Fitting a minibinder to a DUF4440 protein

The surface this binder covers is a broad stretch of beta strands, bordered by helices and loops, on a DUF4440 domain-containing protein from Bacillaceae. The 66-residue minibinder rests its strands on one part and extends a long loop to place a helix among aromatic and charged side chains. Every structure and outcome here is computed, with no binding measurement behind it.

Target sequence: MEKIEKVLDAYFSAWNEGFATKEAVGIRAFMSKDFVGYWSRSDILQPDPYFYDYDLEAVLKQMDEAEKTFEVASIGERKDGQERIVLGRETNVIQGTAFTAQCMFVWRKEADDWKLVKEYIELER

Starting binder: GLRVTFDREGNYLDAVVVFDDDAPDGEPEEVIVLESKPLSPAPPPPDTDLSDDEISELLYGPRASR

Folding the sequences together gives this model.
């Protein structure tokens, strides 16, 4: 098992590769088939979910000249070490302008890999 | 769902992972207490003409629309 910190580095590197190639395969490889995501803002009370098969290619095409970084605030364990809860700030720089969001990621052990099984992303204003 | 607590400066304080109330088994809520490190200073607010809705659509809209 890779350490979760290395998995996170690889995951965000896969996003940045995806912005360049416009191919989602590298990102989707980190995702659990049970993946559920939510994106929100502070003024949205019940965001709609998205799932493993969400249109990740559209995300990559729409975010032109993008770079994604992430700073970890906390890593916790759940389910007797079977899950890692990761909290932090994601920054997307698009054409030189930075947009930040508060993020929670749940990674779950699946066979010999950590897979991203849940995310919550709240855009900062 | 997720309940996450931040202080007024945006430093991460605490997280409580709350499973959905629709669970048939009514499994007990698992509460974890996390130690957080302070984040680096936030970048300046974006210098953009985009509205909050336009920013949201740009970054996340294709995932799930509002």
């Amino acid at each position: 098992m890779e350490k979760i910190e290395k998995v996170l580095d690889a995951y965000f590197s896969a996003w940045n590769e995806g912005f360049a190639t416009k191919e989602a395969v590298g990102i989707r490889a980190f995702m659990s088939k049970d993946f559920v995501g939510y994106w929100s803002r502070s003024d949205i009370l019940q965001p709609d979910p998205y799932f493993y098969d969400y249109d990740l290619e559209a995300v990559l095409k729409q975010m032109d000249e993008a770079e994604k970084t992430f700073e970890v605030a906390s890593i916790g364990e759940r389910k007797d070490g079977q899950e890692r809860i990761v909290l932090g700030r994601e920054t997307n720089v698009i054409q030189g302008t930075a947009f930040t969001a508060q993020c929670m990621f749940v990674w779950r052990k699946e066979a010999d890999d950590w897979k991203l099984v849940k995310e919550y992303i709240e855009l900062e204003r | 769902g997720l309940r996450v607590t931040f202080d007024r400066e945006g430093n991460y304080l605490d997280a409580v992972v709350v499973f959905d109330d629709d669970a048939p088994d009514g499994e007990p809520e698992e509460v974890i207490v996390l130690e957080s490190k302070p984040l680096s200073p936030a970048p300046p607010p974006p210098d953009t003409d985009l509205s909050d809705d336009e920013i949201s659509e740009l970054l996340y809209g294709p995932r799930a629309s509002r």

Each design mutates the running best, initially the starting binder, and replaces it only if predicted to bind better.

Binder K37 lies against target A73, and their backbones share a hydrogen bond. What happens to binding with K37S?

Result: Predicted binding gets weaker, and no reliable pose emerges. Serine can make the same backbone bond, so lysine's longer side chain may supply useful packing.

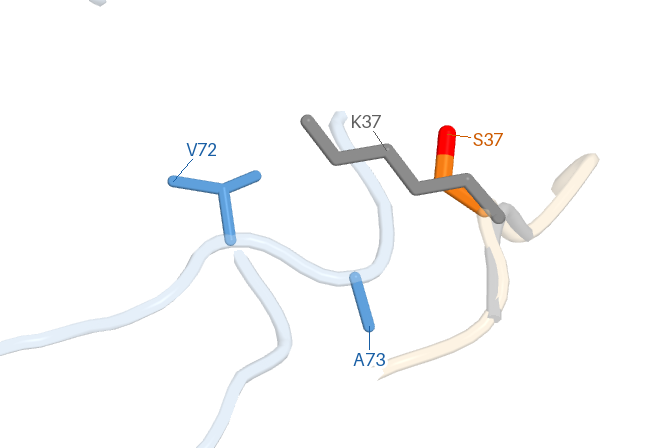
K37S near target V72 and A73, with the old side chain gray, the new one orange and target residues blue. These views use one predicted model apiece and draw its polar contacts as dashes; the discussion ignores those that don't recur across predictions.

Binder L2 touches target M104. Binder R63 contacts target W15, Y50 and Y54 and forms a salt bridge with E119. Is L2I/R63F better, worse or equivalent?

Result: A worse predicted binder, with uncertain placement. Phenylalanine cannot replace the salt bridge, a plausible cost, though L2I may contribute.

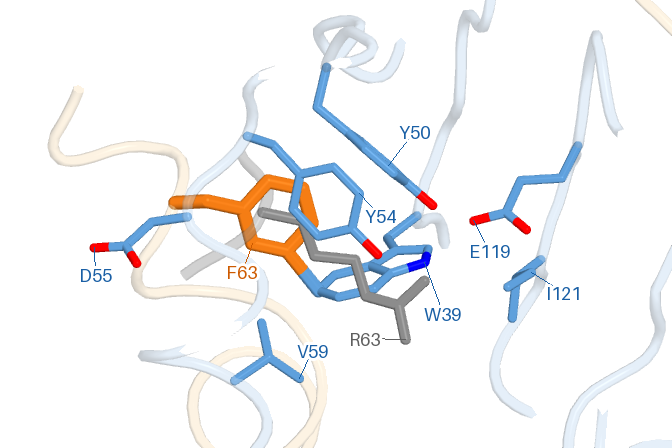
R63F among target W39, Y50, Y54 and E119.

Binder R66 rests on target W39, I44 and P47. What does R66M do to the strength of the complex?

Result: Nothing notable is predicted. Methionine still reaches target W39 and I44, suggesting that this terminal side chain needs no charge.

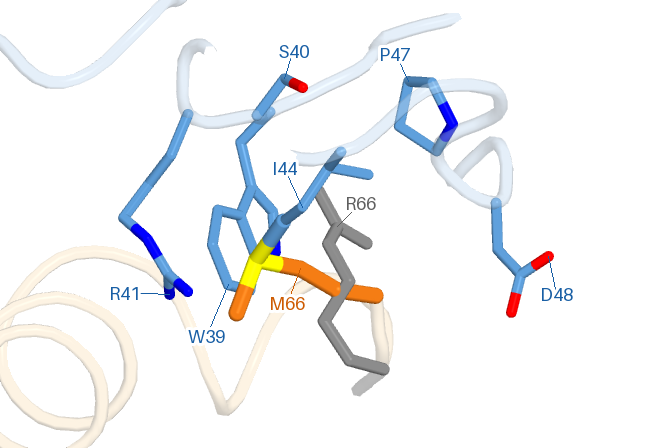
R66M beside target W39, I44 and P47.

Binder E27 has no steady partner, while helix residue L59 meets target N92, I94 and F99. How does E27W/L59V fare against the running best?

Result: It is predicted to fare worse and cannot be placed confidently. Valine is shorter and less suited to helices, but its effect cannot be separated from tryptophan's.

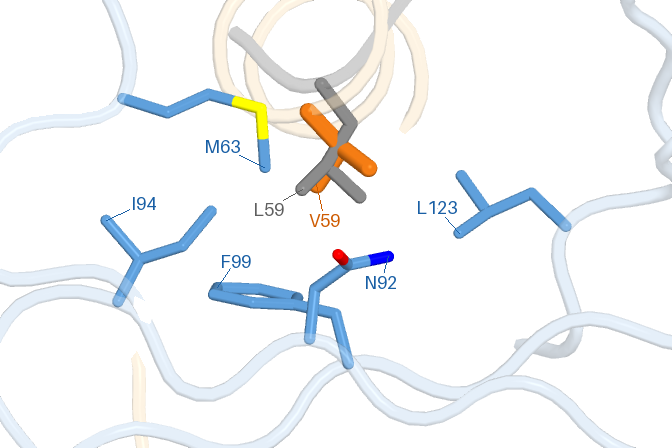
L59V near target N92, I94 and F99.

Binder D52 touches target R41 and pairs with R125, while binder R63 pairs with target E119. Does D52E/R63L improve or worsen binding?

Result: It worsens predicted binding, leaving the pose unresolved. D52E preserves charge, so suspicion falls again on losing arginine, although neither mutation is isolated.

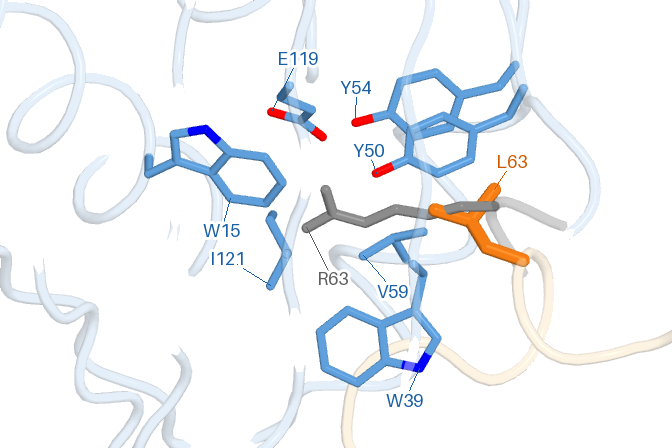
R63L among target W15, Y50, Y54 and E119.

Binder I32 contacts target R78 and I85, and the backbone of binder E35 hydrogen-bonds to target S74. Is there any benefit from I32V/E35Q?

Result: No predicted benefit, no harm. Both replacements keep those contacts, which may explain the tolerance. Neither is carried forward from this design.

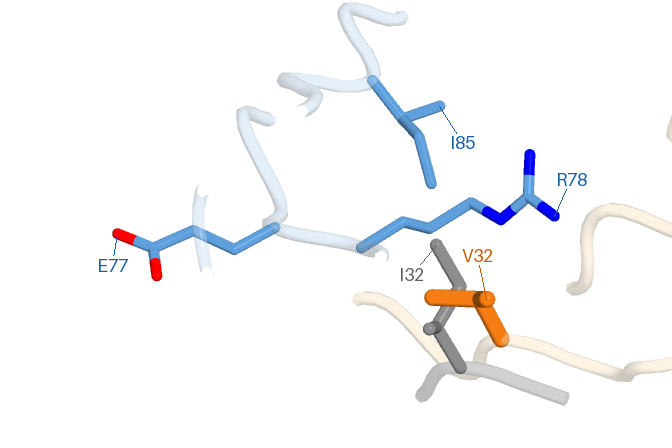
I32V beside target E77, R78 and I85.

Binder L59 sits against target N92, I94 and F99. Its neighbor Y60 touches target W39, I121 and L123 and hydrogen-bonds to E90. What happens with L59Y/Y60W?

Result: Modelled binding weakens, without a dependable pose. The larger rings may crowd this site, and tryptophan lacks tyrosine's hydroxyl.

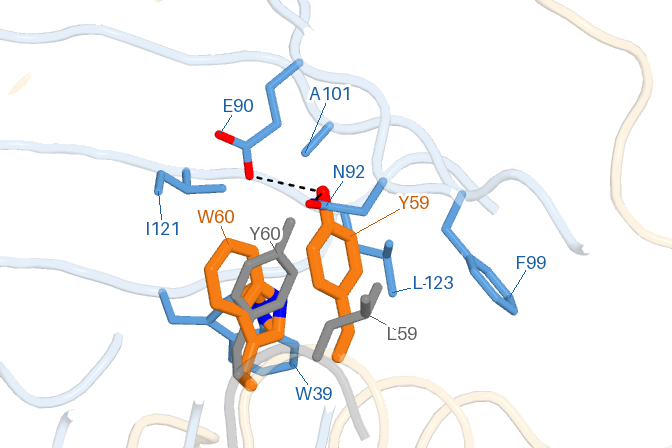
L59Y/Y60W among target W39, E90, N92 and F99.

Binder L58 leans on target Q62 and I94, while binder Y60 lies against target W39, I121 and L123. Is L58M/Y60R better, worse or equivalent?

Result: A worse binder in the prediction, with no clear placement. Putting a charge against those hydrophobic side chains is a likely penalty, though methionine could also matter.

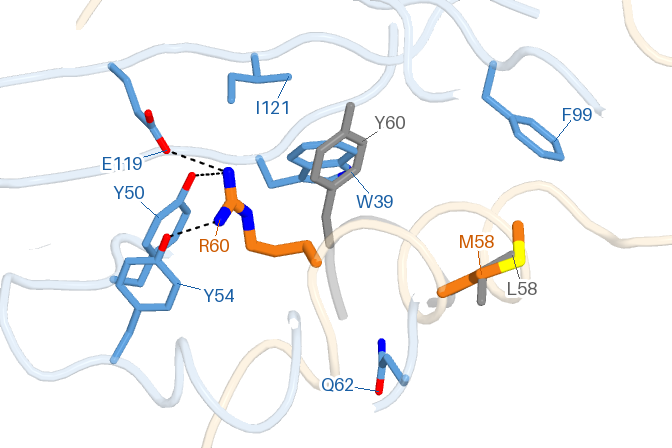
L58M/Y60R near target W39, Q62, F99 and I121.

Binder A64 touches target D48 and Y50, and its backbone hydrogen-bonds to target W39. What does A64L do to the complex?

Result: Nothing notable for its predicted strength. Leucine adds packing against target W39 but loses the hydrogen bond, and some contacts elsewhere disappear. Gains and losses may cancel.

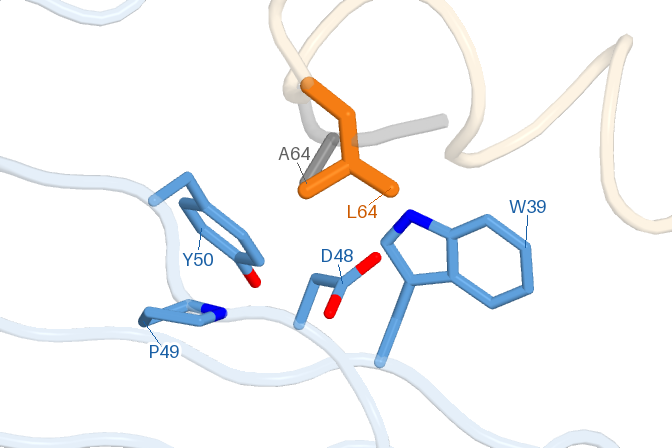
A64L beside target W39, D48 and Y50.

Binder E35, in a loop, meets target S74 through a backbone hydrogen bond. How does E35P fare?

Result: It is expected to fare worse, and its pose is uncertain. Since glutamine is tolerated here, the likelier problem is proline's constrained backbone and missing amide hydrogen, rather than the lost charge.

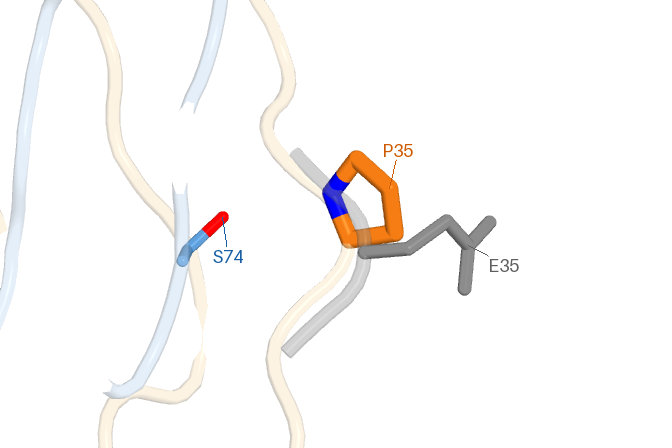
E35P next to target S74.

The running best is still the starting binder, with E35 bonded to target S74. Does E35I improve or worsen binding?

Result: It improves predicted binding and becomes the running best. Isoleucine packs against target E5 and I75 and forms a backbone hydrogen bond with I75. Binder I32 gains a backbone bond to target E77, while binder E30 loses its salt bridge to target R78. A beta-branched, hydrophobic residue may encourage strand-like pairing along this edge.

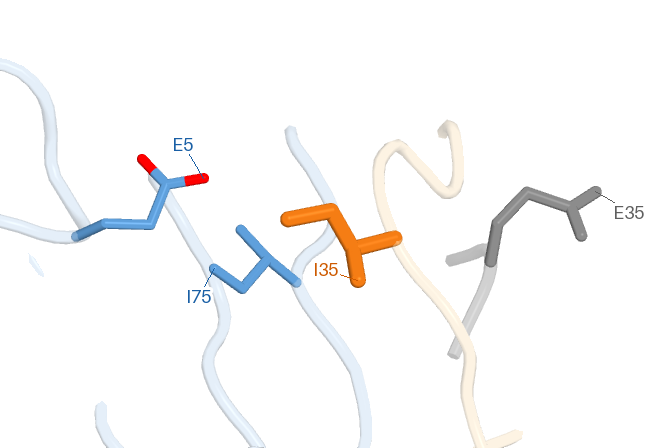
E35I near target E5 and I75, with the old binder laid onto the new pose.

Binder D14, in the second strand, makes no consistent target contact. Is there any benefit from D14N?

Result: None; it is a predicted liability. Asparagine makes no steady contact either. Binder I32 and L34 gain packing but lose their backbone bonds to target E77 and I75. The effect seems indirect, and local contacts do not explain it.

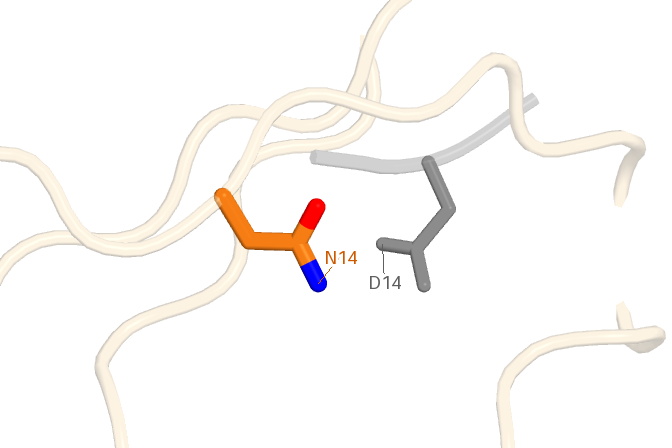
D14N, with the old binder laid onto the new pose and no target residue close enough to draw.

Binder I32 shares a backbone bond with target E77, and binder G61 only grazes target W39. What happens with I32G/G61M?

Result: Predicted binding gets weaker, with no trustworthy pose. Glycine may loosen the strand, methionine may crowd the helix against the target, or both.

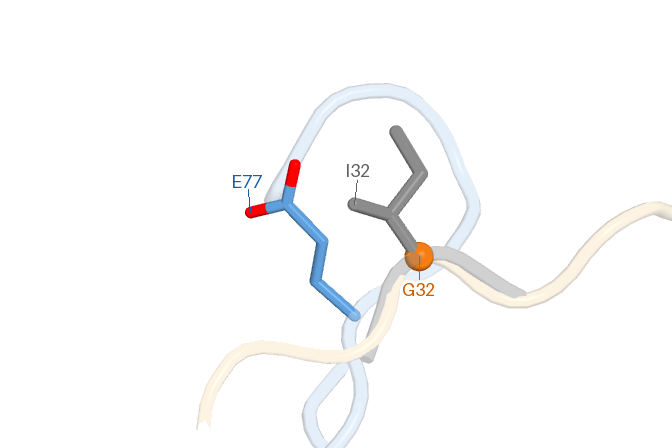
I32G beside target E77.

Binder D7 has no steady target contact, and I32 retains its bond to target E77. Is D7E/I32V better, worse or equivalent?

Result: A better predicted binder, and the new running best. The pose shifts: binder V32 packs against target I85, and binder F6 gains target C103, Y120 and E122. Binder E7 finds no steady partner. Broader packing may outweigh the lost backbone pairing, but neither mutation earns the credit alone, and I32V was earlier part of a neutral pair.

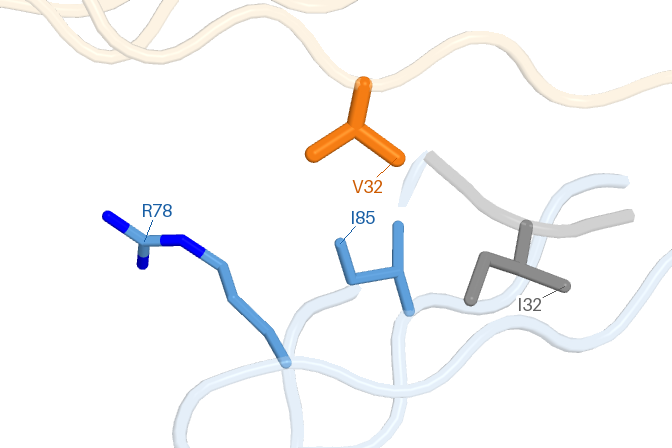
I32V near target R78 and I85, with the old binder laid onto the new pose.

In the running best, binder E30 again lies against target R78 and forms a salt bridge. What does E30W do to the complex?

Result: It greatly weakens the predicted complex, and no convincing pose remains. Lost charge pairing may contribute, but E35I improved without that bridge, so tryptophan's bulk may matter too.

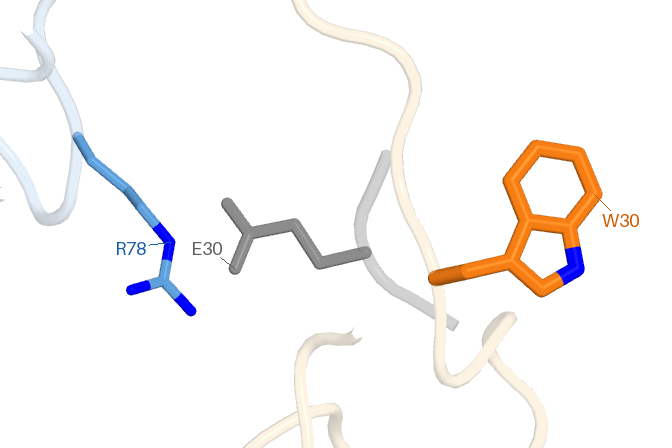
E30W beside target R78, with the variant laid onto the earlier design's pose.

Binder E29 is a loop residue without a steady partner. Helix residue S56 touches target W39 and hydrogen-bonds to target R41. How does E29P/S56A fare?

Result: It fares far better in the prediction and becomes the running best. Alanine nestles against target W39 and R41, while proline makes no steady contact. Elsewhere, binder D22 trades a salt bridge with target K79 for one with K118. Alanine may stabilize the helix and proline may stiffen the loop, but their shares are unknown.

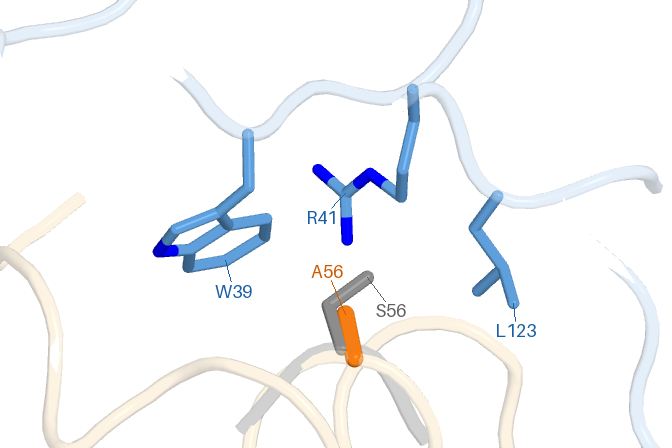
S56A among target W39, R41 and L123.

Binder F19 now contacts target R78, I85, V106 and K118, while binder L34 covers target I85 and L87. Does F19D/L34F improve or worsen binding?

Result: It sharply worsens predicted binding. Aspartate forms a salt bridge with target K118 but gives up the ring's packing. Binder F34 keeps leucine's partners and adds target S74, I75 and G76. Lost hydrophobic cover at position 19 is a plausible cause, though crowding at 34 cannot be excluded.

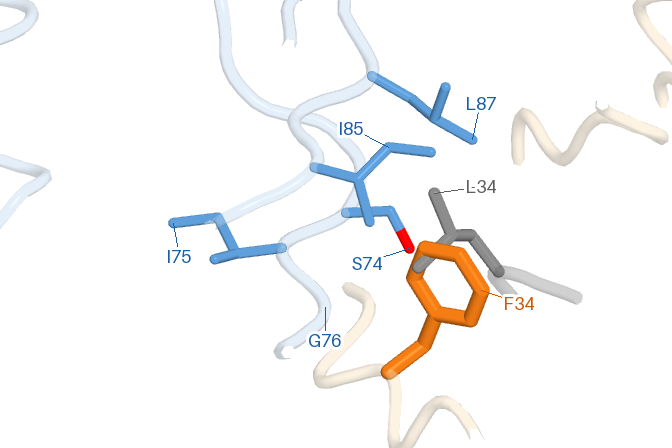
L34F near target S74, I75, I85 and L87, with the old binder laid onto the new pose.

The best design overall carries D7E/E29P/I32V/E35I/S56A. It is predicted to bind far better than the start, with a confidently modelled interface.

Final binder: GLRVTFEREGNYLDAVVVFDDDAPDGEPPEVVVLISKPLSPAPPPPDTDLSDDEIAELLYGPRASR

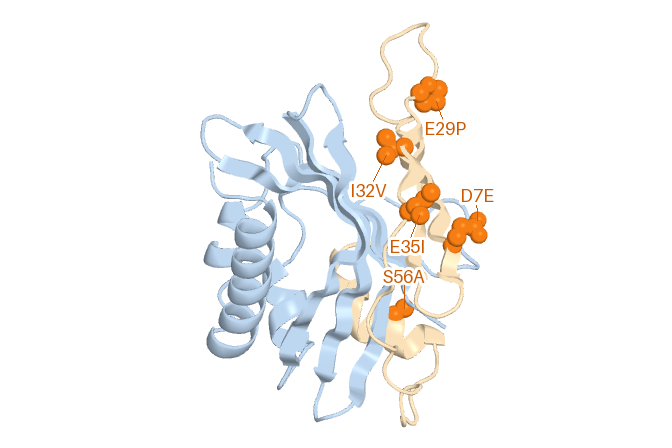
The final complex, with the target pale blue, the binder pale orange and side chains that differ from the start as orange spheres.

The predictions favor hydrophobic cover over the target's strands. Binder L2, V4, F6, L13, F19, V32 and L34 provide it around target I85, L87, M104 and Y120. Acidic binder residues D21, D22 and E30 complement target R78 and K118, and isoleucine is the favored residue among those tried at binder position 35.

Along the binder's helix, they favor keeping leucine at 59 against target F99, tyrosine at 60 against target W39 and E90, and arginine at 63 beside target E119, although each was changed only in paired mutations. A small alanine at 56 is favored together with proline at 29, as is valine at 32 together with glutamate at 7. Binder positions 64 and 66 appear more forgiving.

The predictions argue against serine at binder position 37, proline at 35, asparagine at 14 and especially tryptophan at 30. On the evidence of paired mutations, they also discourage glycine at 32, larger rings at 59 and 60, and trading the ring at 19 for a charge.